# Changing a minibinder against a halobacterial acetyltransferase

The target is a ribosomal protein N-acetylase, an acetyltransferase from Halobacteria.

Target sequence: MPGPLFLEGNAVTLRPIEREDLEFLHRVMNDPAVWRPALDIDPMNYEQGEEFFETVLSSSDGVHCLACTDEEPLGVLSLTGSQYGPDETSRSRAAEIAYWFAPEHHGQGYGSDATARLIQYAFEDRNLRRLEARVGSFNDASIGLLESLGFEHEGTLREAAWYRGEYHDMCWYGLLRDEWQSGQE

Starting minibinder: DETIIVPGQSLFPLRPLAFAAGQHLRREGIPREDVKTFASANNVRLVYRDRRGRDRRVTFRYRPR

Predicted complex (target, then binder):
Amino acid sequence: MPGPLFLEGNAVTLRPIEREDLEFLHRVMNDPAVWRPALDIDPMNYEQGEEFFETVLSSSDGVHCLACTDEEPLGVLSLTGSQYGPDETSRSRAAEIAYWFAPEHHGQGYGSDATARLIQYAFEDRNLRRLEARVGSFNDASIGLLESLGFEHEGTLREAAWYRGEYHDMCWYGLLRDEWQSGQE
Amino acid sequence: DETIIVPGQSLFPLRPLAFAAGQHLRREGIPREDVKTFASANNVRLVYRDRRGRDRRVTFRYRPR
């Protein structure tokens, strides 16, 4: 049973993540269509899922939302402090955006709907100046999503990812507040 | 501030960081409810008072291999 409405997109809602959502997360994060592109190669048992909920999803400084259509969970989106910036504090007003969507819900525009709404929240309500994302070069769906939302490719870490038995590049994407606002007018 | 390095290959390191942080608390016998946790893209920080009454700030930082 998803938590209360926090943000409303076109066809999706974003809600706080509740402990009851762990069953959904446990299933999705062990699905090869999800963990393989994310390079999260370790299985997650029930206790590890609870630890992830307690430590990360309930942390004091992150934003973590469950994306839903009606009462159906679709995936998870997060804003966390930037891995790279002028400093490791919030003074840079930058965050990294990350998302995972259940494979049965891919290809229907839900990811882009939910991500766009979280981006608007990040810039409008949290006064962030910049969002960044990292994605393996092999993850065409995620790259397509980022580009459709106006993210710019900012760098390539050559052969920084081991995916399906081969070295691949890791790509960095960025989006500035002014770019987002110009694109949405 | 204490820093513990967690090496690995994950591109989304908050999972292994969460596991390392949890194991640390269990070894020290600190109840989860007594801990404030901060999580950024490649760091998890625990803030708590240990069993000897000392204020602790322990950061688990992910370092790709």
């Amino acid at each position: 049973m998803p938590g209360p409405l926090f943000l409303e997109g076109n066809a999706v809602t974003l809600r706080p993540i509740e402990r009851e959502d762990l069953e959904f997360l446990h299933r999705v994060m062990n699905d090869p269509a999800v963990w393989r592109p994310a390079l999260d190669i370790d299985p997650m048992n029930y206790e590890q899922g609870e630890e992830f909920f307690e430590t990360v999803l309930s942390s004091s400084d992150g934003v973590h939302c469950l994306a839903c259509t009606d009462e159906e969970p679709l995936g998870v989106l997060s804003l966390t402090g930037s891995q790279y910036g002028p400093d490791e504090t919030s003074r840079s007003r930058a965050a990294e955006i990350a998302y995972w969507f259940a494979p049965e819900h891919h290809g229907q525009g839900y990811g882009s709907d939910a991500t766009a709404r979280l981006i608007q929240y990040a810039f409008e309500d949290r006064n962030l100046r910049r969002l960044e994302a990292r994605v393996g070069s092999f993850n065409d769906a995620s790259i397509g999503l980022l580009e459709s939302l106006g993210f710019e490719h900012e760098g390539t870490l050559r052969e920084a990812a081991w995916y399906r038995g081969e070295y691949h590049d890791m790509c960095w994407y960025g989006l500035l507040r002014d770019e987002w606002q110009s694109g949405q007018e | 501030d204490e820093t513990i390095i967690v090496p690995g290959q994950s591109l989304f390191p908050l999972r292994p960081l969460a596991f390392a942080a949890g194991q640390h608390l269990r070894r020290e016998g600190i109840p989860r409810e007594d801990v404030k946790t901060f999580a950024s893209a490649n760091n998890v920080r625990l803030v708590y008072r240990d069993r000897r009454g000392r204020d602790r700030r322990v950061t688990f930082r992910y370092r790709p291999r």

Every structure and every shift in binding described here was predicted, not measured.

## R15K

Replacing R15 with lysine in the binder's first helix gave a predicted gain. The arginine had rested against the target's M29, D40, M44 and F52 and hydrogen-bonded to the backbone of D42. Lysine kept all of this and added a salt bridge and a backbone hydrogen bond with target D40. Its compact charged tip probably fitted this acidic loop better than arginine's broad, flat group. This design became the current lead.

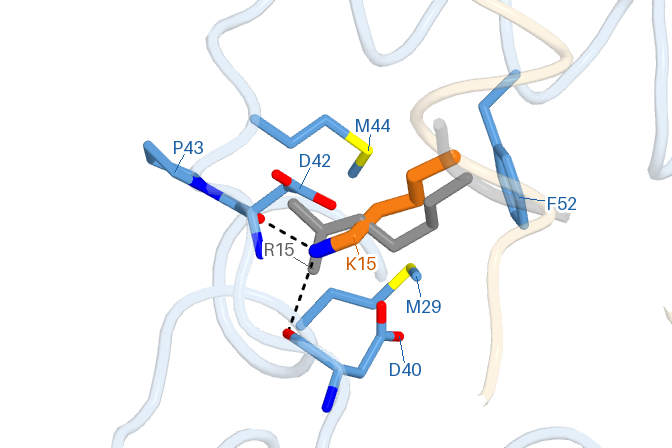
R15K beside target M29, D40, D42, M44 and F52, with the old side chain gray, the new one orange and target residues blue. Throughout, dashed lines are the polar contacts of just the one model drawn; some don't hold up in repeat predictions, and the text doesn't count them.

## F12E+A18L

Together, F12E and A18L produced a large predicted loss. Binder F12, in a loop, had touched target A38, L39, R134 and M170, while A18, in the helix, had sat against target F52 and T55. No reliable pose emerged for the new design. Putting a charge on a largely oily patch could have been responsible, as could crowding the helix with leucine.

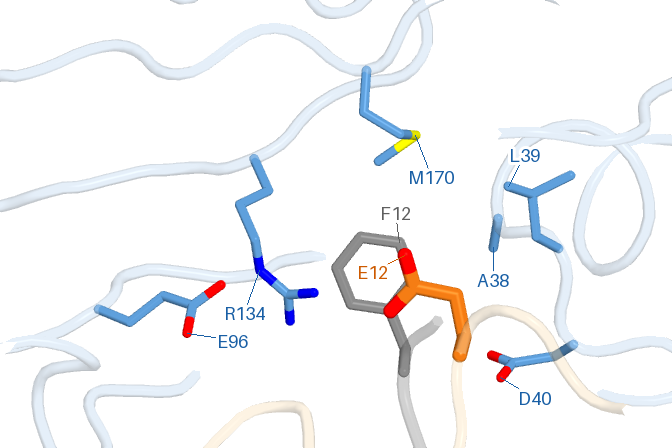
F12E with target A38, L39, R134 and M170.

## A39E

With A39E, in the binder's second strand, predicted binding was essentially unchanged. Glutamate preserved the alanine's backbone hydrogen bond to target D61, reached S59, and added hydrogen bonds to H64 and the backbone of G62. However, the pose shifted, and binder F12 came away from target A38 and L39. Gains and losses may have cancelled, and the change was not kept.

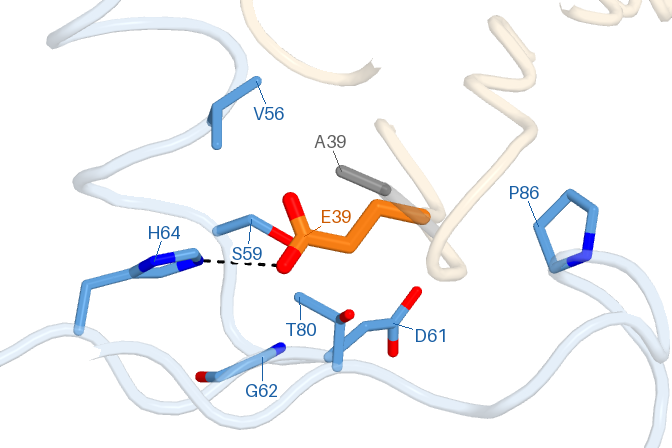
A39E with target S59, D61, G62 and H64.

## K15E+R26V

The K15E+R26V design was far inferior by the score. It removed two salt bridges of the current lead, from binder K15 to target D40 and from binder R26 to target E51, and it could not be placed on the target with confidence. Glutamate at position 15 would be expected to repel the acidic loop, though the cost of that reversal could not be separated from the cost of losing R26.

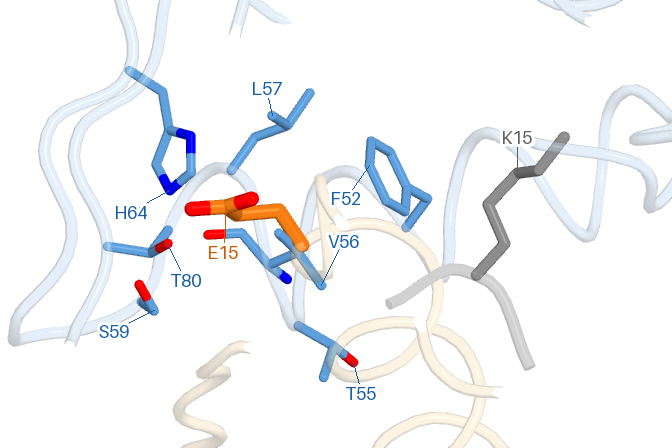
K15E laid onto the earlier design's pose, with target F52, T55, V56 and L57.

## L11N

Changing the loop residue L11 to asparagine made no real difference to the prediction. Leucine had lain against target L39, A161 and M170. Asparagine held on to L39 and to the backbone hydrogen bond with R134, and traded the other contacts for a hydrogen bond to the backbone of target A160. That polar link perhaps compensated for the lost packing. The current lead retained leucine.

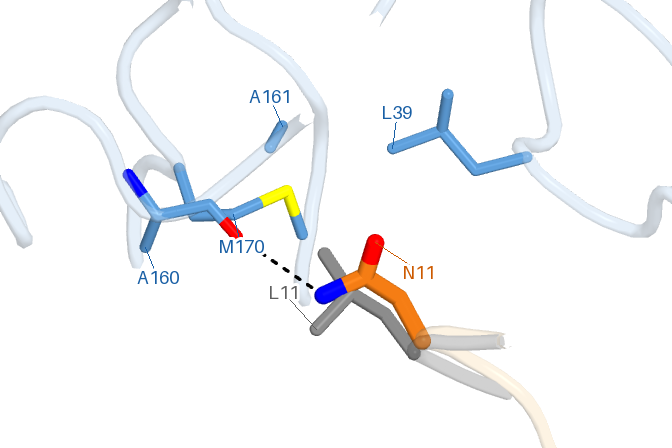
L11N with target L39, A160, A161 and M170.

## F12W

F12W made a better predicted binder. Where phenylalanine had touched target A38, L39, R134 and M170, tryptophan occupied a different site, against F52, A98 and W100. Its larger ring system plausibly suited this aromatic pocket. Next door, binder L11 gained a backbone-to-backbone hydrogen bond with target L39 and packed against R134 and V135, so the benefit may have extended along the loop. The current lead now carried R15K+F12W.

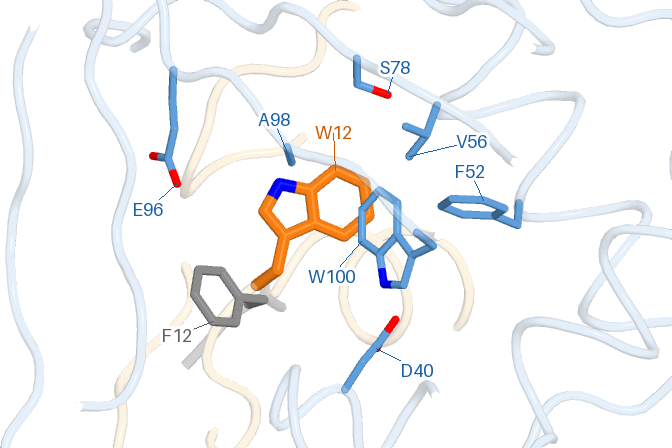
F12W with target F52, A98 and W100.

## L11I

Swapping L11 for isoleucine brought a predicted loss. Isoleucine still touched target L39, R134 and M170, but it lost leucine's contact with V135 and its backbone pairing with L39. Binder S10 also gave up a hydrogen bond to the backbone of target I41. Isoleucine is as large as leucine but branches closer to the main chain, which may have disturbed the loop's fit.

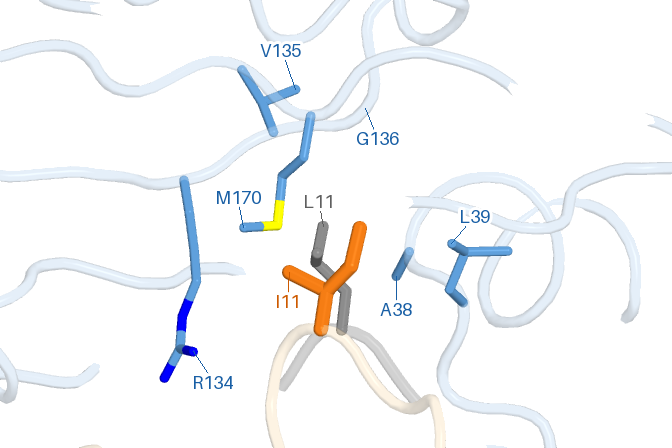
L11I with target L39, R134, V135 and M170.

## L11I+S40N

L11I combined with S40N was inferior to the current lead by the score. Isoleucine again lacked the backbone bond to target L39 and the contact with V135, although it reached A161. In the binder's second strand, S40 had only grazed target T80, G81 and Q83, whereas asparagine settled against G81. That modest addition evidently did not make up for the isoleucine.

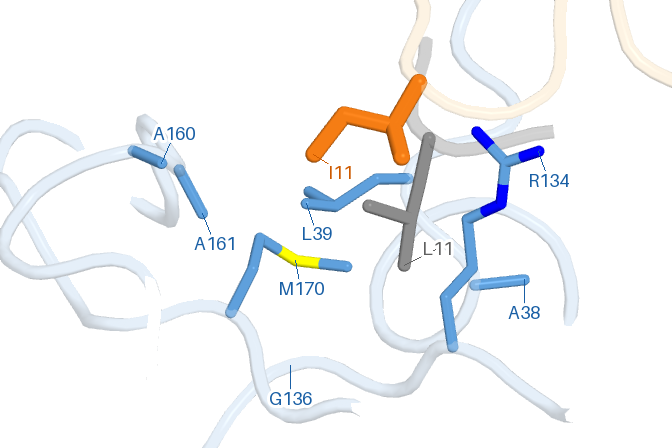
L11I with target L39, R134, A161 and M170.

## L11I+A41G

Pairing L11I with A41G left predicted binding about level with the current lead. Isoleucine showed the same deficits at target L39 and V135. In the loop after the binder's second strand, glycine gave up the alanine's contact with target E96, kept its backbone pairing with G81, and gained a backbone hydrogen bond to R134. Binder S40 also formed hydrogen bonds to target D61 and G81.

Since L11I alone had been a predicted loss, glycine appeared to offset it, perhaps by letting the backbone bend more freely. Neither change was adopted from this design.

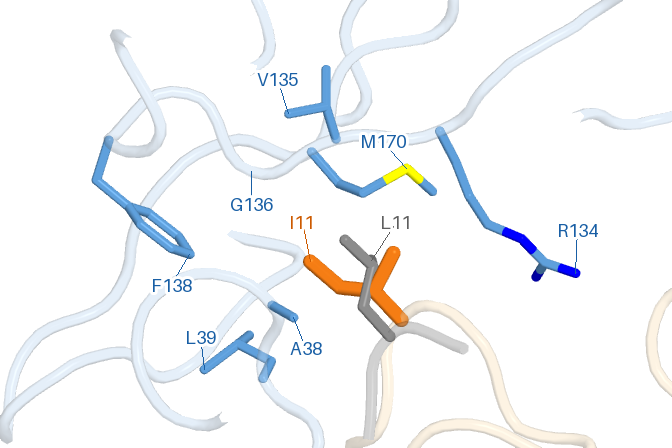
L11I with target A38, L39, R134 and V135.

## F19D

The helix change F19D yielded a poorer predicted binder. The phenylalanine ring had covered target M44 and Q48, but aspartate made only glancing contact with Q48 and E51. Binder S10 and L11 also lost hydrogen bonds to the target loop running from L39 to D42. A short acidic side chain probably could not replace the ring's packing, particularly so near a target glutamate.

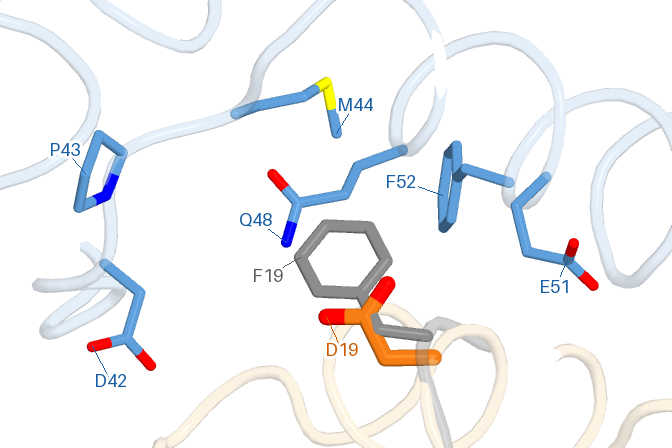
F19D with target M44, Q48 and E51.

## R32T

A predicted loss followed when R32, in a binder loop, became threonine. Arginine had stretched along a target helix, touching E54 and hydrogen-bonding to its backbone and to T55. Threonine kept only the contact with E54, and binder K15 and A18 slipped away from target M44 and T55, respectively. The new side chain was probably too short to supply those hydrogen bonds.

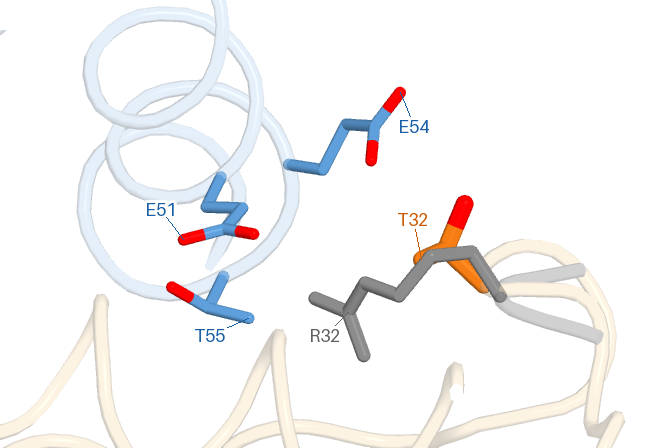
R32T with target E51, E54 and T55.

## L11Q+S40D

L11Q+S40D was a much poorer predicted binder. Glutamine still touched target L39 but turned toward A160 and A161, abandoning leucine's contacts with R134, V135 and M170 and both of its backbone hydrogen bonds. Aspartate at binder position 40 rested on target G81, and binder W12 lost contact with target F52.

Polarity at position 11 was not a sufficient explanation, because asparagine had been tolerated in the earlier lead. The loosened loop may have mattered, as may the extra negative charge facing an acidic target.

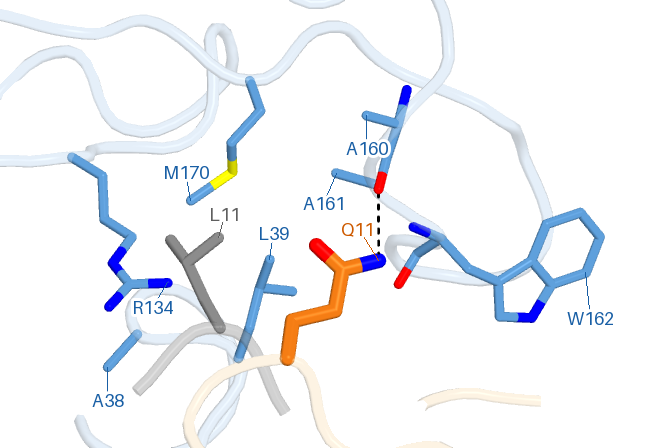
L11Q with target L39, R134, A160, A161 and M170.

## A41E

By the score, A41E was inferior to the current lead. Alanine had paired its backbone with target G81 and touched E96. Glutamate lost the G81 bond and brought its charge close to target E96 and E132. It did form a backbone hydrogen bond to R134, as glycine had, but repulsion and the missing G81 bond likely outweighed this.

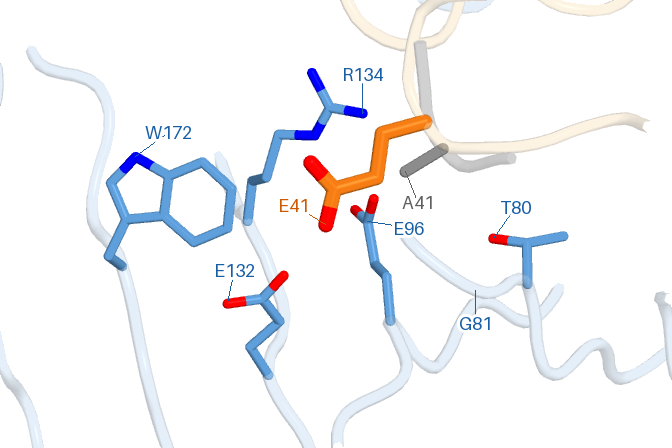
A41E with target G81, E96, E132 and R134.

## A18K

On its own, A18K caused a large predicted loss. The alanine's methyl group had fitted against target F52 and T55, where the binder's helix met a target helix, and with lysine there was no dependable pose to inspect. The likeliest reading was a lack of room for a long, charged side chain. Crowding would also fit the earlier design containing A18L, although that one carried a second change.

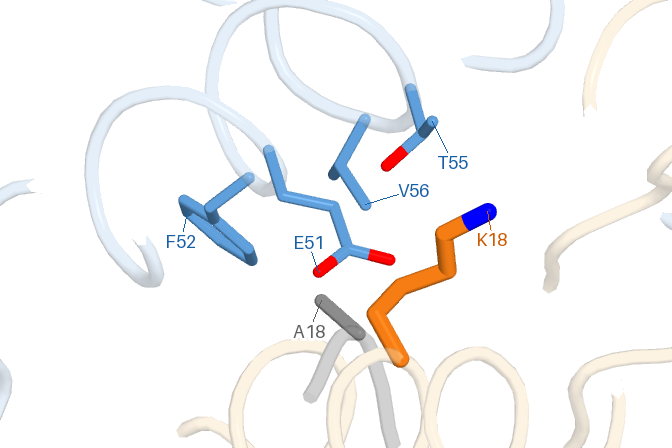
A18K with target E51, F52, T55 and V56.

## N42Y

Tyrosine in place of the loop residue N42 made a poorer predicted binder. It preserved the asparagine's hydrogen bond to target R134 and added packing against that residue. Elsewhere, binder R32 gained a salt bridge with target E54, while binder S10 and L11 lost hydrogen bonds to target L39, I41 and D42. The local contacts did not explain the result, and the cost may have lain in that other loop.

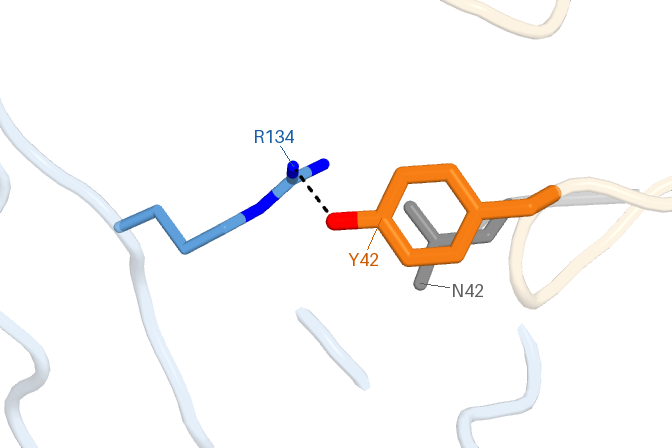
N42Y with target R134.

## R32L+F38R

For R32L+F38R, the predicted loss was large. Leucine touched target E51 and E54 but could not reproduce the arginine's hydrogen bonds to E54 and T55. In the binder's second strand, F38 had lain across target S60 and D61, whereas arginine formed a salt bridge with D61 and left S60. The binder loop around S10 and L11 also exchanged hydrogen-bonding partners. The damage at position 32 echoed R32T, but the share due to each change remained unknown.

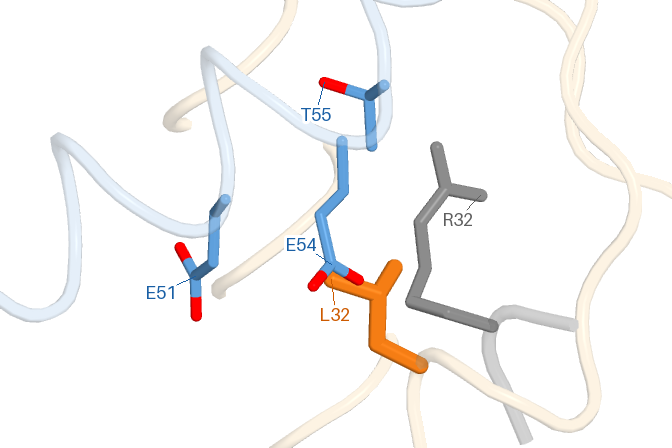
R32L with target E51, E54 and T55.

## T37S+A41G

T37S together with A41G was superior by the score. In the binder's second strand, serine kept the threonine's contact with target T55 and its backbone bonds to S60, and added a hydrogen bond to the backbone of T55. Glycine again retained the pairing with target G81 and gained a backbone bond to R134 in exchange for touching E96. Binder Q9 and L14 also reached target W162 and T80, respectively.

Removing a methyl group at each site may have let the strand settle closer. Glycine had looked helpful alongside L11I, but serine was never tested alone, so the gain belonged to the pair. Both changes were kept.

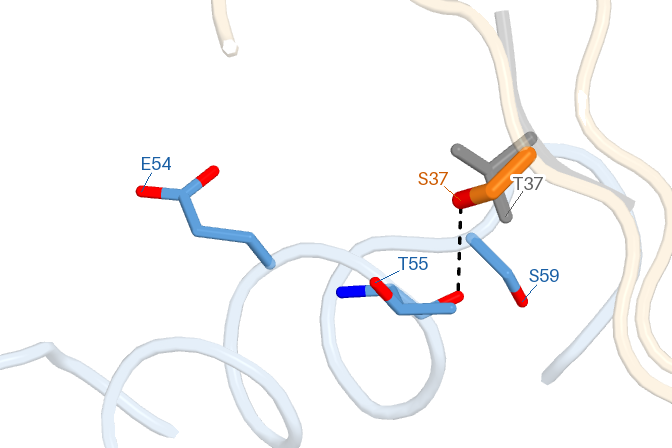
T37S with target E54, T55 and S59.

## The final design: R15K+F12W+T37S+A41G

The best design carried these four changes. It was a far better predicted binder than the starting sequence, and its interface was modelled with confidence.

Final minibinder: DETIIVPGQSLWPLKPLAFAAGQHLRREGIPREDVKSFASGNNVRLVYRDRRGRDRRVTFRYRPR

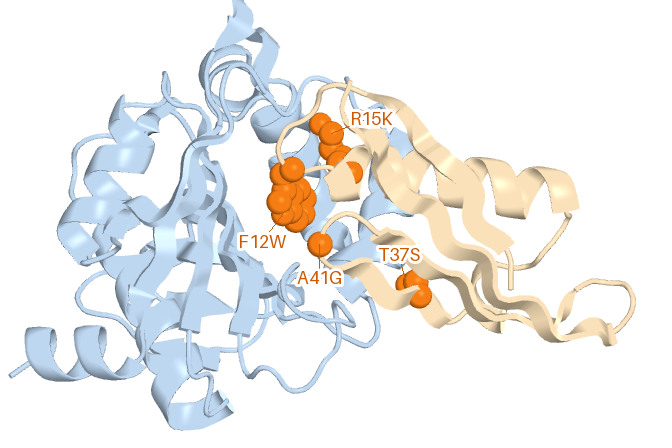
The whole final complex, with the target pale blue, the binder pale orange and the side chains that differ from the start shown as orange spheres.

## What this target wants from a binder

In the binder's first loop and helix, the predictions favored tryptophan at position 12, against target F52, A98 and W100, and lysine at 15, beside target D40 and D42. Leucine suited position 11 better than isoleucine, while asparagine was tolerated there before W12 arrived. Position 18 did best with a small alanine against target F52 and T55, and position 19 with a phenylalanine covering target M44 and Q48.

Further along, the predictions favored a long hydrogen-bond donor, arginine, at position 32, facing target E51, E54 and T55. Binder R26 also paired with E51, though its value was never isolated. Positions 37 to 41 held on largely through backbone hydrogen bonds to target S60, D61, G81 and R134, and did best with serine at 37 and glycine at 41 together.

The predictions argued against bulk at position 18, tyrosine at 42, and acidic side chains at 19, 41 and probably 15, although glutamate was tolerated at 39. Several poorer designs also lost the hydrogen bonds from binder S10 and L11 to the target loop spanning L39 to D42, so a new contact appeared most useful when it left that anchor intact.